A tryptophan sits on a helix at the heart of our site, with a histidine next door and a glutamate and an alanine one turn along. The target is a bacterial enzyme, aminoglycoside N(6')-acetyltransferase type 1, and our binder is an antibody Fv. Nothing here has been measured: every structure and every effect on binding is a prediction.

Here is the target: MTTIRPIAPTDRAEWLRMRLALWPGEADAHKPDIDLFFAGENALLEQIWVAEEGDGENLVGFIELALRPYAEGCEASPVPFIEGWYVDEAHRQRGVGAQLVAAAEHWAREAGYQEMGSDTESFNALSITAHQALGFEVVEEITCFRKAL

And here is the starting antibody: VH: EVQLQESGPSLVKPSQTLSLTCSVTGDSLTRLAWSWIRKFPGNKLEYMGYISHNGDTYYHPSLKSRISITRDTSKNQYYLQLNSVTTEDTATYYCARFPLEYWGQGTSVTVSS VL: DIVLTQSPATLSVTPGDSVSLSCRASQSVFFYLHWYQQKSHESPRLLIKYTSALESGIPSRFSGSGSGTDFTLSINSVETEDFGMYFCQQSEEKPRTFGGGTKLEIK

Modelled complex:
Amino acid sequence: MTTIRPIAPTDRAEWLRMRLALWPGEADAHKPDIDLFFAGENALLEQIWVAEEGDGENLVGFIELALRPYAEGCEASPVPFIEGWYVDEAHRQRGVGAQLVAAAEHWAREAGYQEMGSDTESFNALSITAHQALGFEVVEEITCFRKAL
Amino acid sequence: EVQLQESGPSLVKPSQTLSLTCSVTGDSLTRLAWSWIRKFPGNKLEYMGYISHNGDTYYHPSLKSRISITRDTSKNQYYLQLNSVTTEDTATYYCARFPLEYWGQGTSVTVSS
Amino acid sequence: DIVLTQSPATLSVTPGDSVSLSCRASQSVFFYLHWYQQKSHESPRLLIKYTSALESGIPSRFSGSGSGTDFTLSINSVETEDFGMYFCQQSEEKPRTFGGGTKLEIK
Repeated sequence: MTTIRPIAPTDRAEWLRMRLALWPGEADAHKPDIDLFFAGENALLEQIWVAEEGDGENLVGFIELALRPYAEGCEASPVPFIEGWYVDEAHRQRGVGAQLVAAAEHWAREAGYQEMGSDTESFNALSITAHQALGFEVVEEITCFRKAL
Repeated sequence: EVQLQESGPSLVKPSQTLSLTCSVTGDSLTRLAWSWIRKFPGNKLEYMGYISHNGDTYYHPSLKSRISITRDTSKNQYYLQLNSVTTEDTATYYCARFPLEYWGQGTSVTVSS
Repeated sequence: DIVLTQSPATLSVTPGDSVSLSCRASQSVFFYLHWYQQKSHESPRLLIKYTSALESGIPSRFSGSGSGTDFTLSINSVETEDFGMYFCQQSEEKPRTFGGGTKLEIK
């Protein structure tokens, strides 16, 4: 049985594991965001929901909700925005992802917001399809440039 | 740290308007939602309504004809007006921020002649 | 409106006892059920959010469980500072509503 709940400090190790699965890289690159969130000092992240399986503290997914000052294609400022959305591969297609989004949406509606943003890479067809299945609409496509100085 | 503090009269006559102020420090009214809740004699709590980050409001249906929640973002204050009060509006009034983890100390209001 | 019915209305216990307080909703609120404590002359204090998530700074002797329409607040080994009123509140739909409260008092 999968339970959706707010993240707790005891979830730190599992949250790090899942973040690394979603955004591969060094664990030290993620730890500052995690530390700041539990200290109540993360400037971006507002609410994090986790999917727990059974009573054993095994997490199988998470969603990170932020209040961004601005998001392309959104009217609100600030605007609730999904920064991260992840479900362990073995638990996909069991509705866990939808339950995580539903919790984030409920929080946003209760905080007084009437829209929520998200983004994904333009080549990520699976992510685009998953968002649309949950009622998101593609409202903007952007090209990003970088110049080394 | 987020802090809320109610202020206003402790005594209001029937048929008059109750006006309360909530002063907020440690957060901006342009984030989240800002609520008024009241507790009647006998310990019944009622969620009266809120003003959201953009100034939109929600009101409990039973109060909709008489309630107004407004704000002044430059003062970081939001306000309750309750028109045409009766003795049944006697209560302790609280301001609170969504998701109701921060509450003011409450202000006791008696409606009587 | 979703009606929340709390029982018992009053619970008399000796410090050290473990207790459970019930909240029943008139329709499913899923897991959007929260618990507050209010001591005399104080503001309500959030204890448990979303059925089972302990609010920061709340002692671990408090716990919450349930789903849908039936919810429980549990206090393991009641301490003297725990006496007071306890309210449940739902946020599944508007208007947000509170239960009638349970008074926890010393026997």

We number each chain sequentially, without an antibody scheme. Binder residues are labelled heavy or light; the rest are the target's. At the outset, heavy Leu32 and heavy Phe98 rest against that tryptophan, Trp107. Light Tyr32 and light Ser91 meet His106, while salt bridges join light Arg96 to Glu110 and heavy Arg31 to Glu46. Each variant is made from the best design so far, which we call the parent.

We begin with light tyrosine 32 to phenylalanine and light serine 91 to asparagine. This variant is predicted to be a weaker binder than the parent. Both original residues contact His106, the tyrosine by packing and the serine through a backbone hydrogen bond. The variant cannot be placed reliably on the target, so we cannot see what replaces those contacts or say which substitution is responsible.

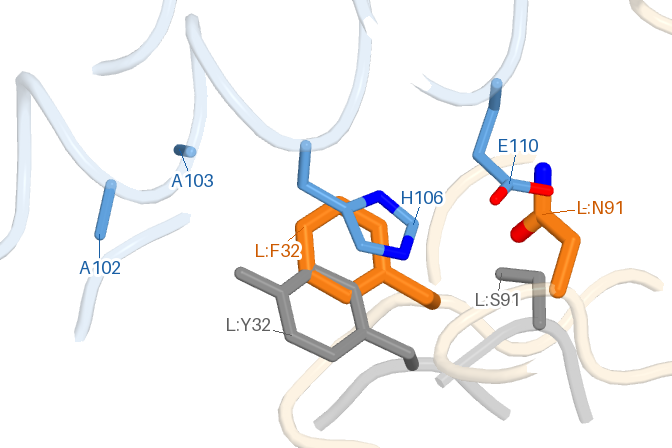
Light serine 91 to asparagine and light tyrosine 32 to phenylalanine, with old side chains gray, new ones orange, and target residues, including His106 and Glu110, blue. In every panel, a dashed line is a polar contact in that particular model; the discussion ignores those that don't recur across predictions.

With light tyrosine 32 to alanine, the antibody should bind less avidly than the parent. A methyl group cannot reach as far as a ring, and the packing against His106 disappears, along with the hydrogen bond from light Ser91. Light Phe31 also leaves Ile4. New packing on Ala103 and Glu110 apparently fails to compensate.

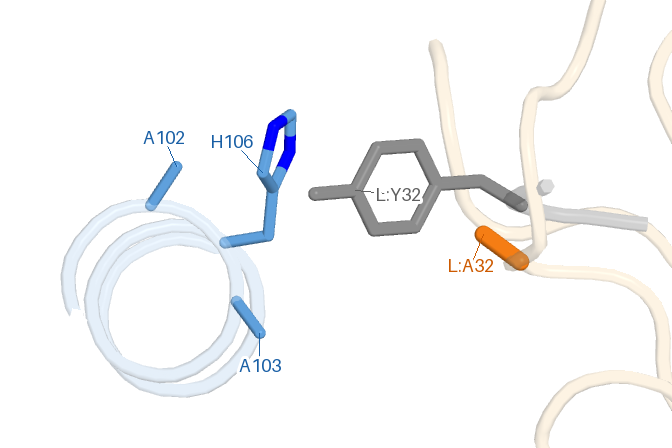
Light tyrosine 32 to alanine, beside target Ala102, Ala103 and His106.

After heavy phenylalanine 98 to tryptophan, modelled binding moves sharply downward. The phenylalanine lies against Trp107, Glu110 and Ala111, whereas the variant has no dependable bound arrangement. A plausible reading is that this spot has room for one ring, and the larger indole crowds the helix.

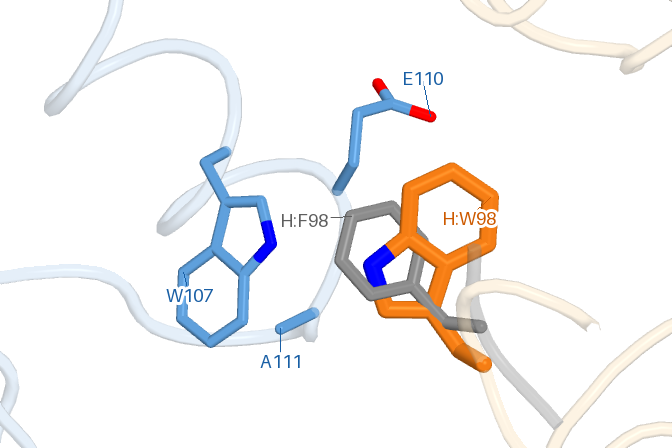
Heavy phenylalanine 98 to tryptophan, with target Trp107, Glu110 and Ala111.

Combining heavy serine 52 to histidine with light tyrosine 32 to asparagine probably impairs binding severely. The small serine sits against Gly112, where histidine may be too bulky, and asparagine takes away the ring that covers His106. Either could matter, and the variant's position is too uncertain to tell us more.

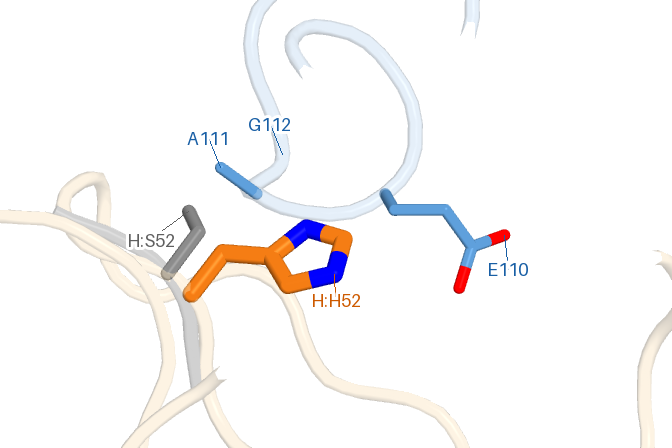
Heavy serine 52 to histidine, near target Glu110, Ala111 and Gly112.

Next come heavy leucine 32 to serine and light glutamate 92 to aspartate. This variant is predicted to be much weaker than the parent, and its placement is unresolved. The leucine leans on Trp107, while the glutamate only grazes His106. That makes lost hydrophobic packing the likelier cause, though neither substitution is tested alone.

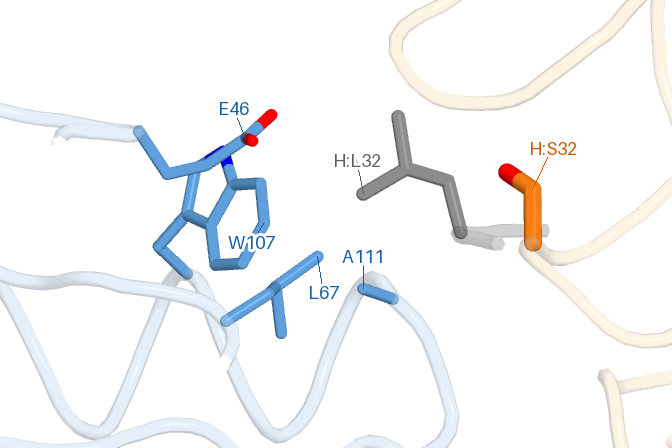
Heavy leucine 32 to serine, among target Glu46, Leu67, Trp107 and Ala111.

With heavy glutamate 101 to lysine, the antibody should bind more avidly, and this variant becomes the parent. Neither side chain at this CDR-H3 position keeps a stable contact with the target, so contacts do not explain the gain. The target is rich in acidic residues, and reversing the charge might help at a distance.

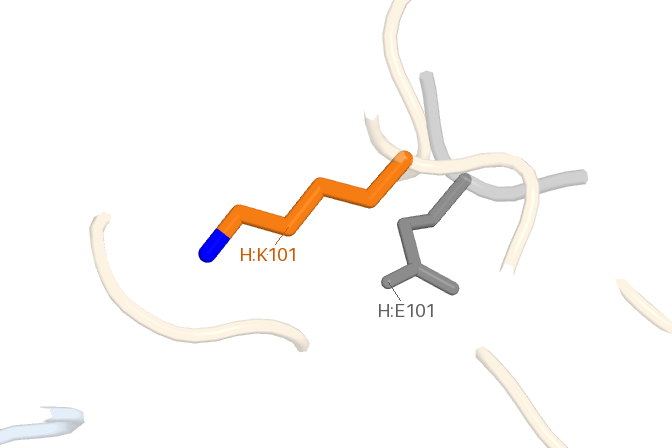
Heavy glutamate 101 to lysine, with no target residue near enough to draw.

Now take light tyrosine 50 to phenylalanine with light serine 56 to threonine. Computed binding moves downward. In the parent, the tyrosine rests on Pro6; phenylalanine keeps that contact and adds Gln47 and Trp107. At the rim, the serine brushes Ala39, and threonine brushes Gly40 as well. Touching more residues is evidently no guarantee of a better prediction.

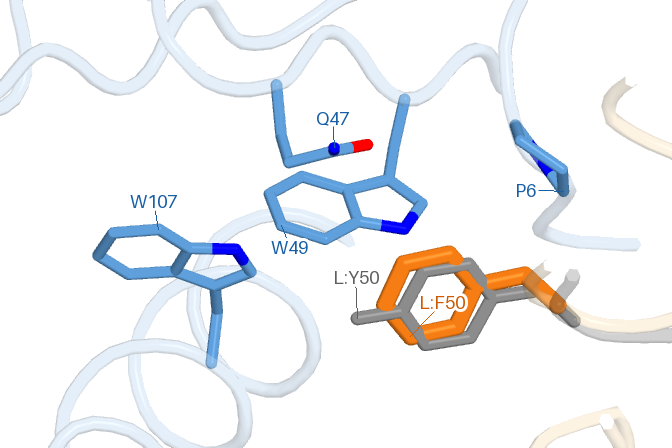
Light tyrosine 50 to phenylalanine, with target Pro6, Gln47, Trp49 and Trp107.

On its own, light tyrosine 50 to phenylalanine probably impairs binding. The ring stays on Pro6 and also reaches Gln47, Trp49 and Trp107, so lost packing is no explanation. Since the only chemical difference is a hydroxyl, we can infer that this position prefers a ring with a polar tip.

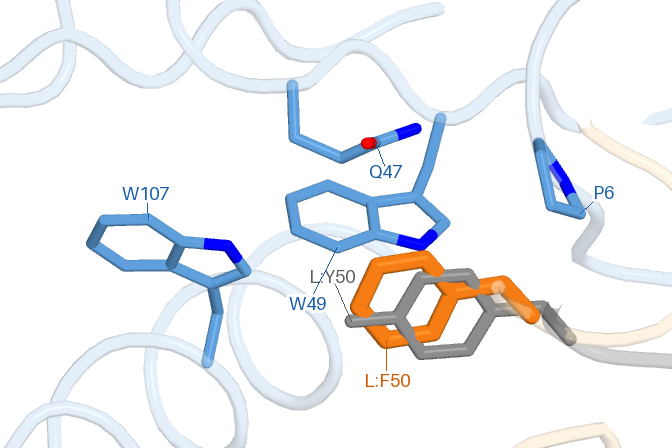
Target Pro6, Gln47, Trp49 and Trp107 around the substitution of light tyrosine 50 to phenylalanine.

Another variant carries light phenylalanine 30 to asparagine and light arginine 96 to isoleucine. It is predicted to be the stronger binder, and both substitutions go forward. Notice that the arginine has a salt bridge to Glu110 and a hydrogen bond to its backbone, and isoleucine keeps neither. Light position 30 has no lasting target contact before or after. The contacts leave this gain unexplained, but the salt bridge appears dispensable.

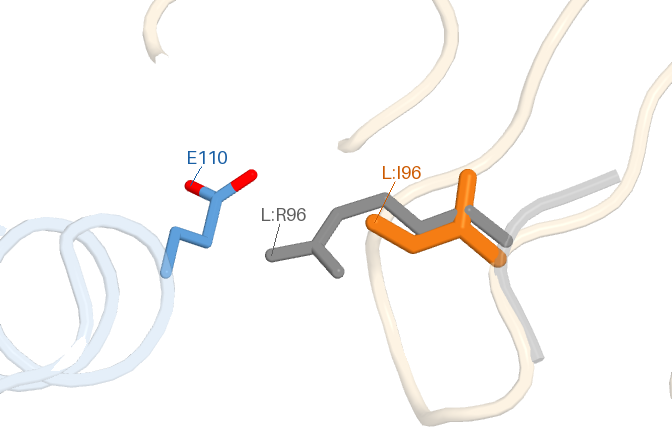
Light arginine 96 to isoleucine, beside target Glu110.

With heavy serine 52 to glutamate and light alanine 53 to serine, the antibody should bind less avidly. These positions still touch Gly112 and Pro6, respectively. But the current parent has a backbone hydrogen bond from heavy Leu32 to Tyr113 and a hydrogen bond from light Tyr50 to Glu110, and both vanish. Perhaps the longer, charged glutamate nudges the interface out of register.

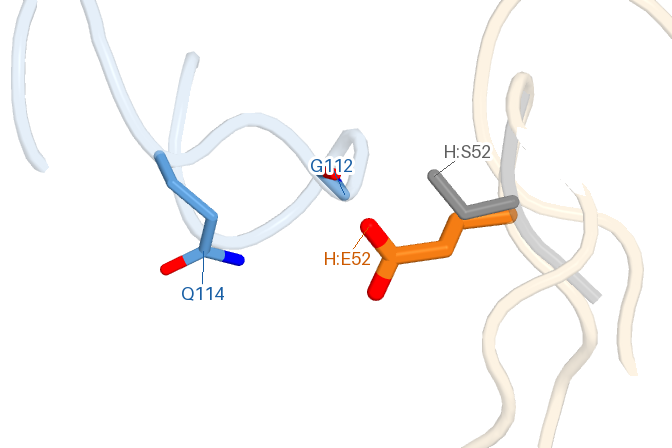
Heavy serine 52 to glutamate, near target Gly112 and Gln114.

After heavy alanine 33 to valine and heavy tyrosine 50 to tryptophan, modelled binding moves neither up nor down, and we keep the parent. Valine still touches Ala111 but loses alanine's backbone-to-backbone hydrogen bond with it, and tryptophan gives up the tyrosine's contact with Gly112. Light Tyr50 gains packing against Glu110, which may offset those losses.

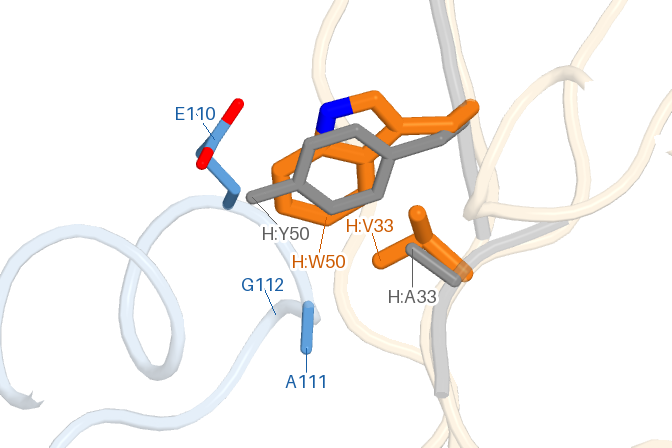
Heavy alanine 33 to valine and heavy tyrosine 50 to tryptophan, with target Glu110, Ala111 and Gly112.

Pairing heavy leucine 32 to tryptophan with heavy serine 52 to histidine probably impairs binding greatly. In the parent, the leucine touches Leu67 and makes its backbone hydrogen bond to Tyr113, and the serine touches Gly112. No trustworthy complex emerges for the variant. Both side chains grow near the same target loop, so crowding is a reasonable suspicion.

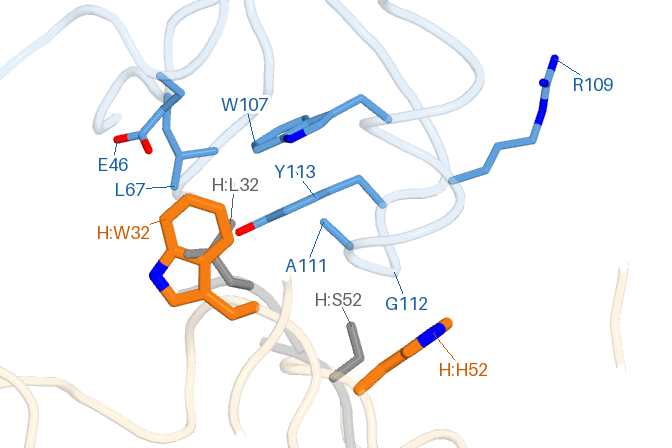
Heavy leucine 32 to tryptophan and heavy serine 52 to histidine, with target residues including Leu67, Trp107, Gly112 and Tyr113.

Consider heavy serine 52 to threonine with heavy phenylalanine 98 to leucine. This variant is expected to be the weaker binder. Threonine stays on Gly112, but leucine loses Trp107 and only skims Glu110 and Ala111. Heavy Pro99 picks up contacts on the helix, while heavy Leu32 and light Tyr50 lose their hydrogen bonds. Leucine may underfill the space that tryptophan seemed to overfill, although the threonine could contribute.

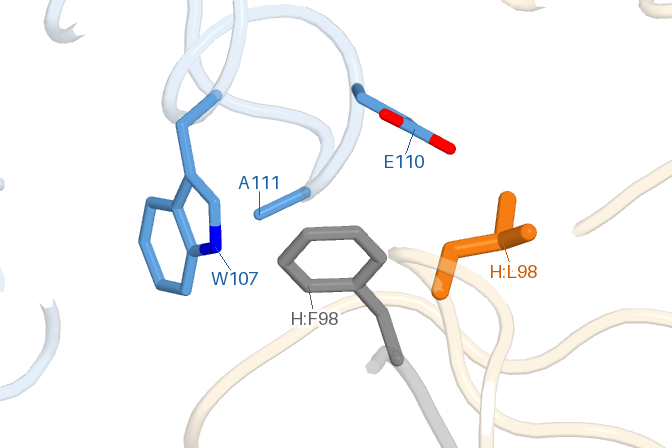
Heavy phenylalanine 98 to leucine, with target Trp107, Glu110 and Ala111.

With heavy histidine 53 to proline and light phenylalanine 31 to methionine, the antibody should bind more avidly, and we have a new parent. Proline keeps histidine's contact with Tyr113 and adds Gly112. Nearby, heavy Asn54 gains a hydrogen bond to Gln114, and heavy Arg31 takes over the backbone bond to Tyr113 from heavy Leu32. Methionine spans Ile4 and Trp49, where the outgoing phenylalanine reaches only Ile4. Proline may steady its loop, and flexible methionine may fit the hydrophobic patch better, but we cannot divide the credit.

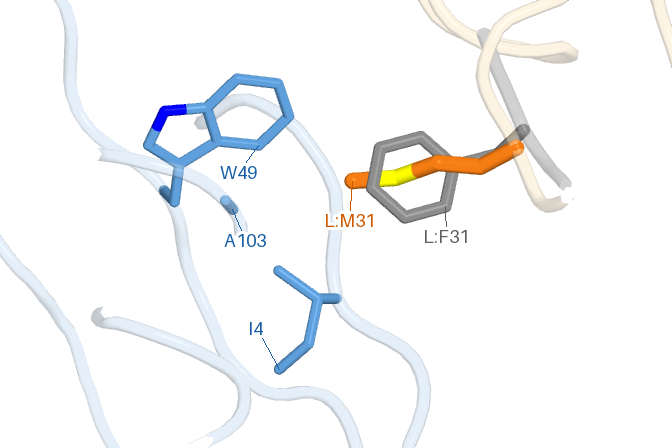
Light phenylalanine 31 to methionine, beside target Ile4, Trp49 and Ala103.

After heavy tryptophan 34 to tyrosine and light lysine 94 to arginine, computed binding stays about level, and the parent stands. Neither original residue holds on to the target, nor does the new tyrosine, and the arginine merely grazes Arg109. The hydrogen bond from light Tyr50 to Glu110 drops out at no evident cost.

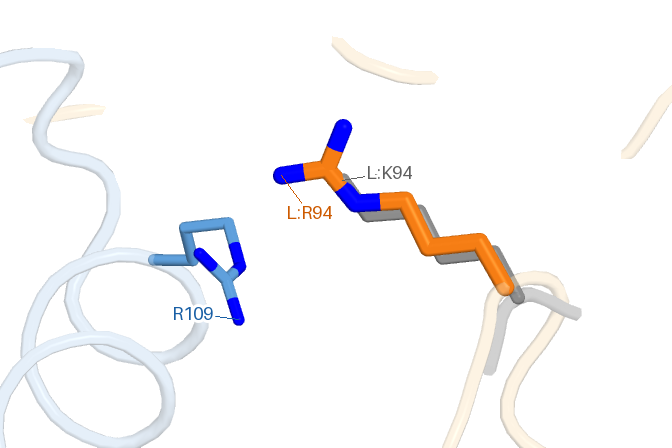
Light lysine 94 to arginine, near target Arg109.

Heavy alanine 33 to leucine, together with heavy proline 53 to phenylalanine, probably impairs binding badly. Leucine touches Ala111 and Gly112 but forfeits the backbone hydrogen bond. Phenylalanine keeps Tyr113 and trades Gly112 for Ala76. Around them, heavy Arg31 loses Tyr113, heavy Leu32 loses Trp107, and heavy Ser52 loses Gly112. It looks as though the added bulk pries the heavy chain away.

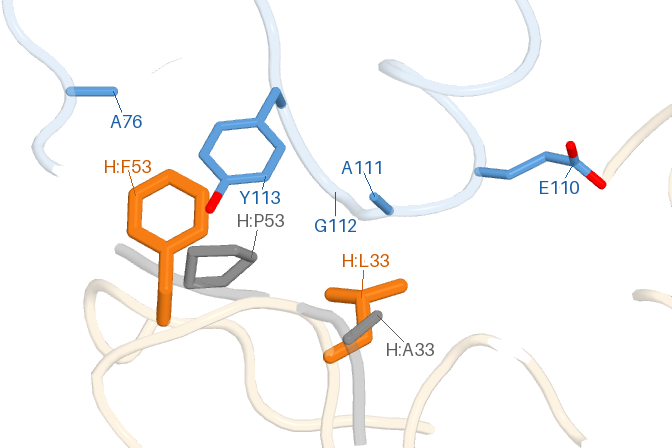
Heavy proline 53 to phenylalanine and heavy alanine 33 to leucine, with target residues including Ala76, Ala111, Gly112 and Tyr113.

The variant with light alanine 53 to serine and light lysine 94 to arginine is predicted to be neither stronger nor weaker than the parent, which we keep. Serine rests on Pro6 as alanine does, light position 94 stays free of the target, and light Tyr50 again loses its bond to Glu110. Since this serine is tolerated, the earlier decline when it accompanied heavy serine 52 to glutamate more likely comes from the glutamate.

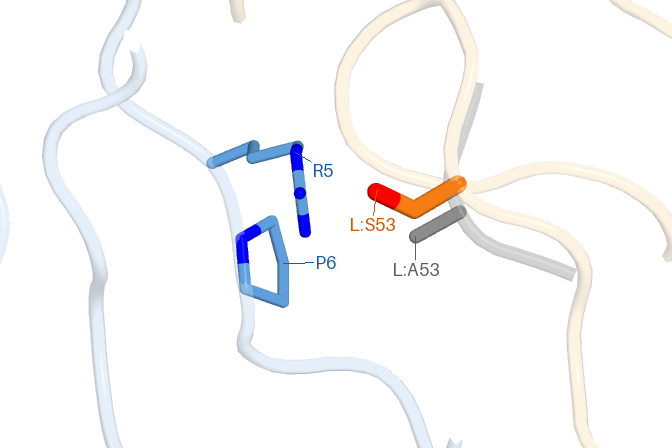
Light alanine 53 to serine, beside target Arg5 and Pro6.

Our best design therefore carries heavy histidine 53 to proline, heavy glutamate 101 to lysine, light phenylalanine 30 to asparagine, light phenylalanine 31 to methionine and light arginine 96 to isoleucine. It is predicted to bind far better than the start, and its interface is modelled with confidence.

Here is its sequence: VH: EVQLQESGPSLVKPSQTLSLTCSVTGDSLTRLAWSWIRKFPGNKLEYMGYISPNGDTYYHPSLKSRISITRDTSKNQYYLQLNSVTTEDTATYYCARFPLKYWGQGTSVTVSS VL: DIVLTQSPATLSVTPGDSVSLSCRASQSVNMYLHWYQQKSHESPRLLIKYTSALESGIPSRFSGSGSGTDFTLSINSVETEDFGMYFCQQSEEKPITFGGGTKLEIK

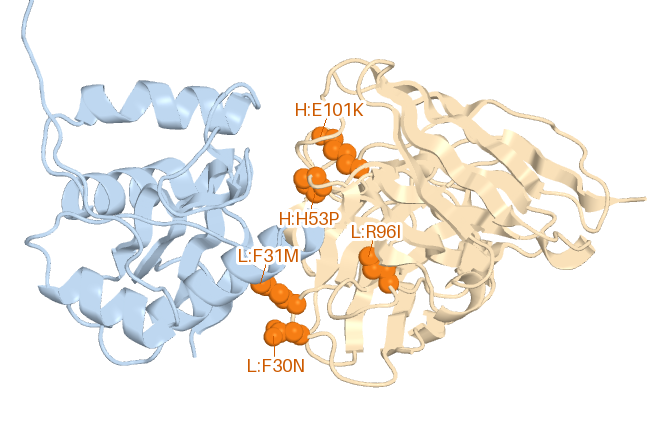
The whole final complex, with the target pale blue, the binder pale orange, and side chains that differ from the start as orange spheres.

So what does this target want? Along its helix, the predictions favor phenylalanine at heavy 98 and leucine at heavy 32 against Trp107, with light Tyr32 and light Ser91 at His106. From Ala111 to Gln114, they favor compact residues and hydrogen bonds: heavy Ala33, heavy Ser52, heavy Pro53 and heavy Asn54, with heavy Arg31 alongside pairing with Glu46. Over Ile4, Pro6 and Trp49, they favor methionine at light 31, tyrosine with its hydroxyl at light 50, and alanine or serine at light 53. Outside direct contact, they prefer lysine at heavy 101 and, as a pair, light Asn30 and light Ile96.

Many of these preferences come from paired substitutions, so hold them with some caution. What the predictions discourage is enlarging or trimming heavy Phe98 or heavy Leu32, removing the ring of light Tyr32 or the hydroxyl of light Tyr50, and pushing bulky side chains against the loop at Gly112.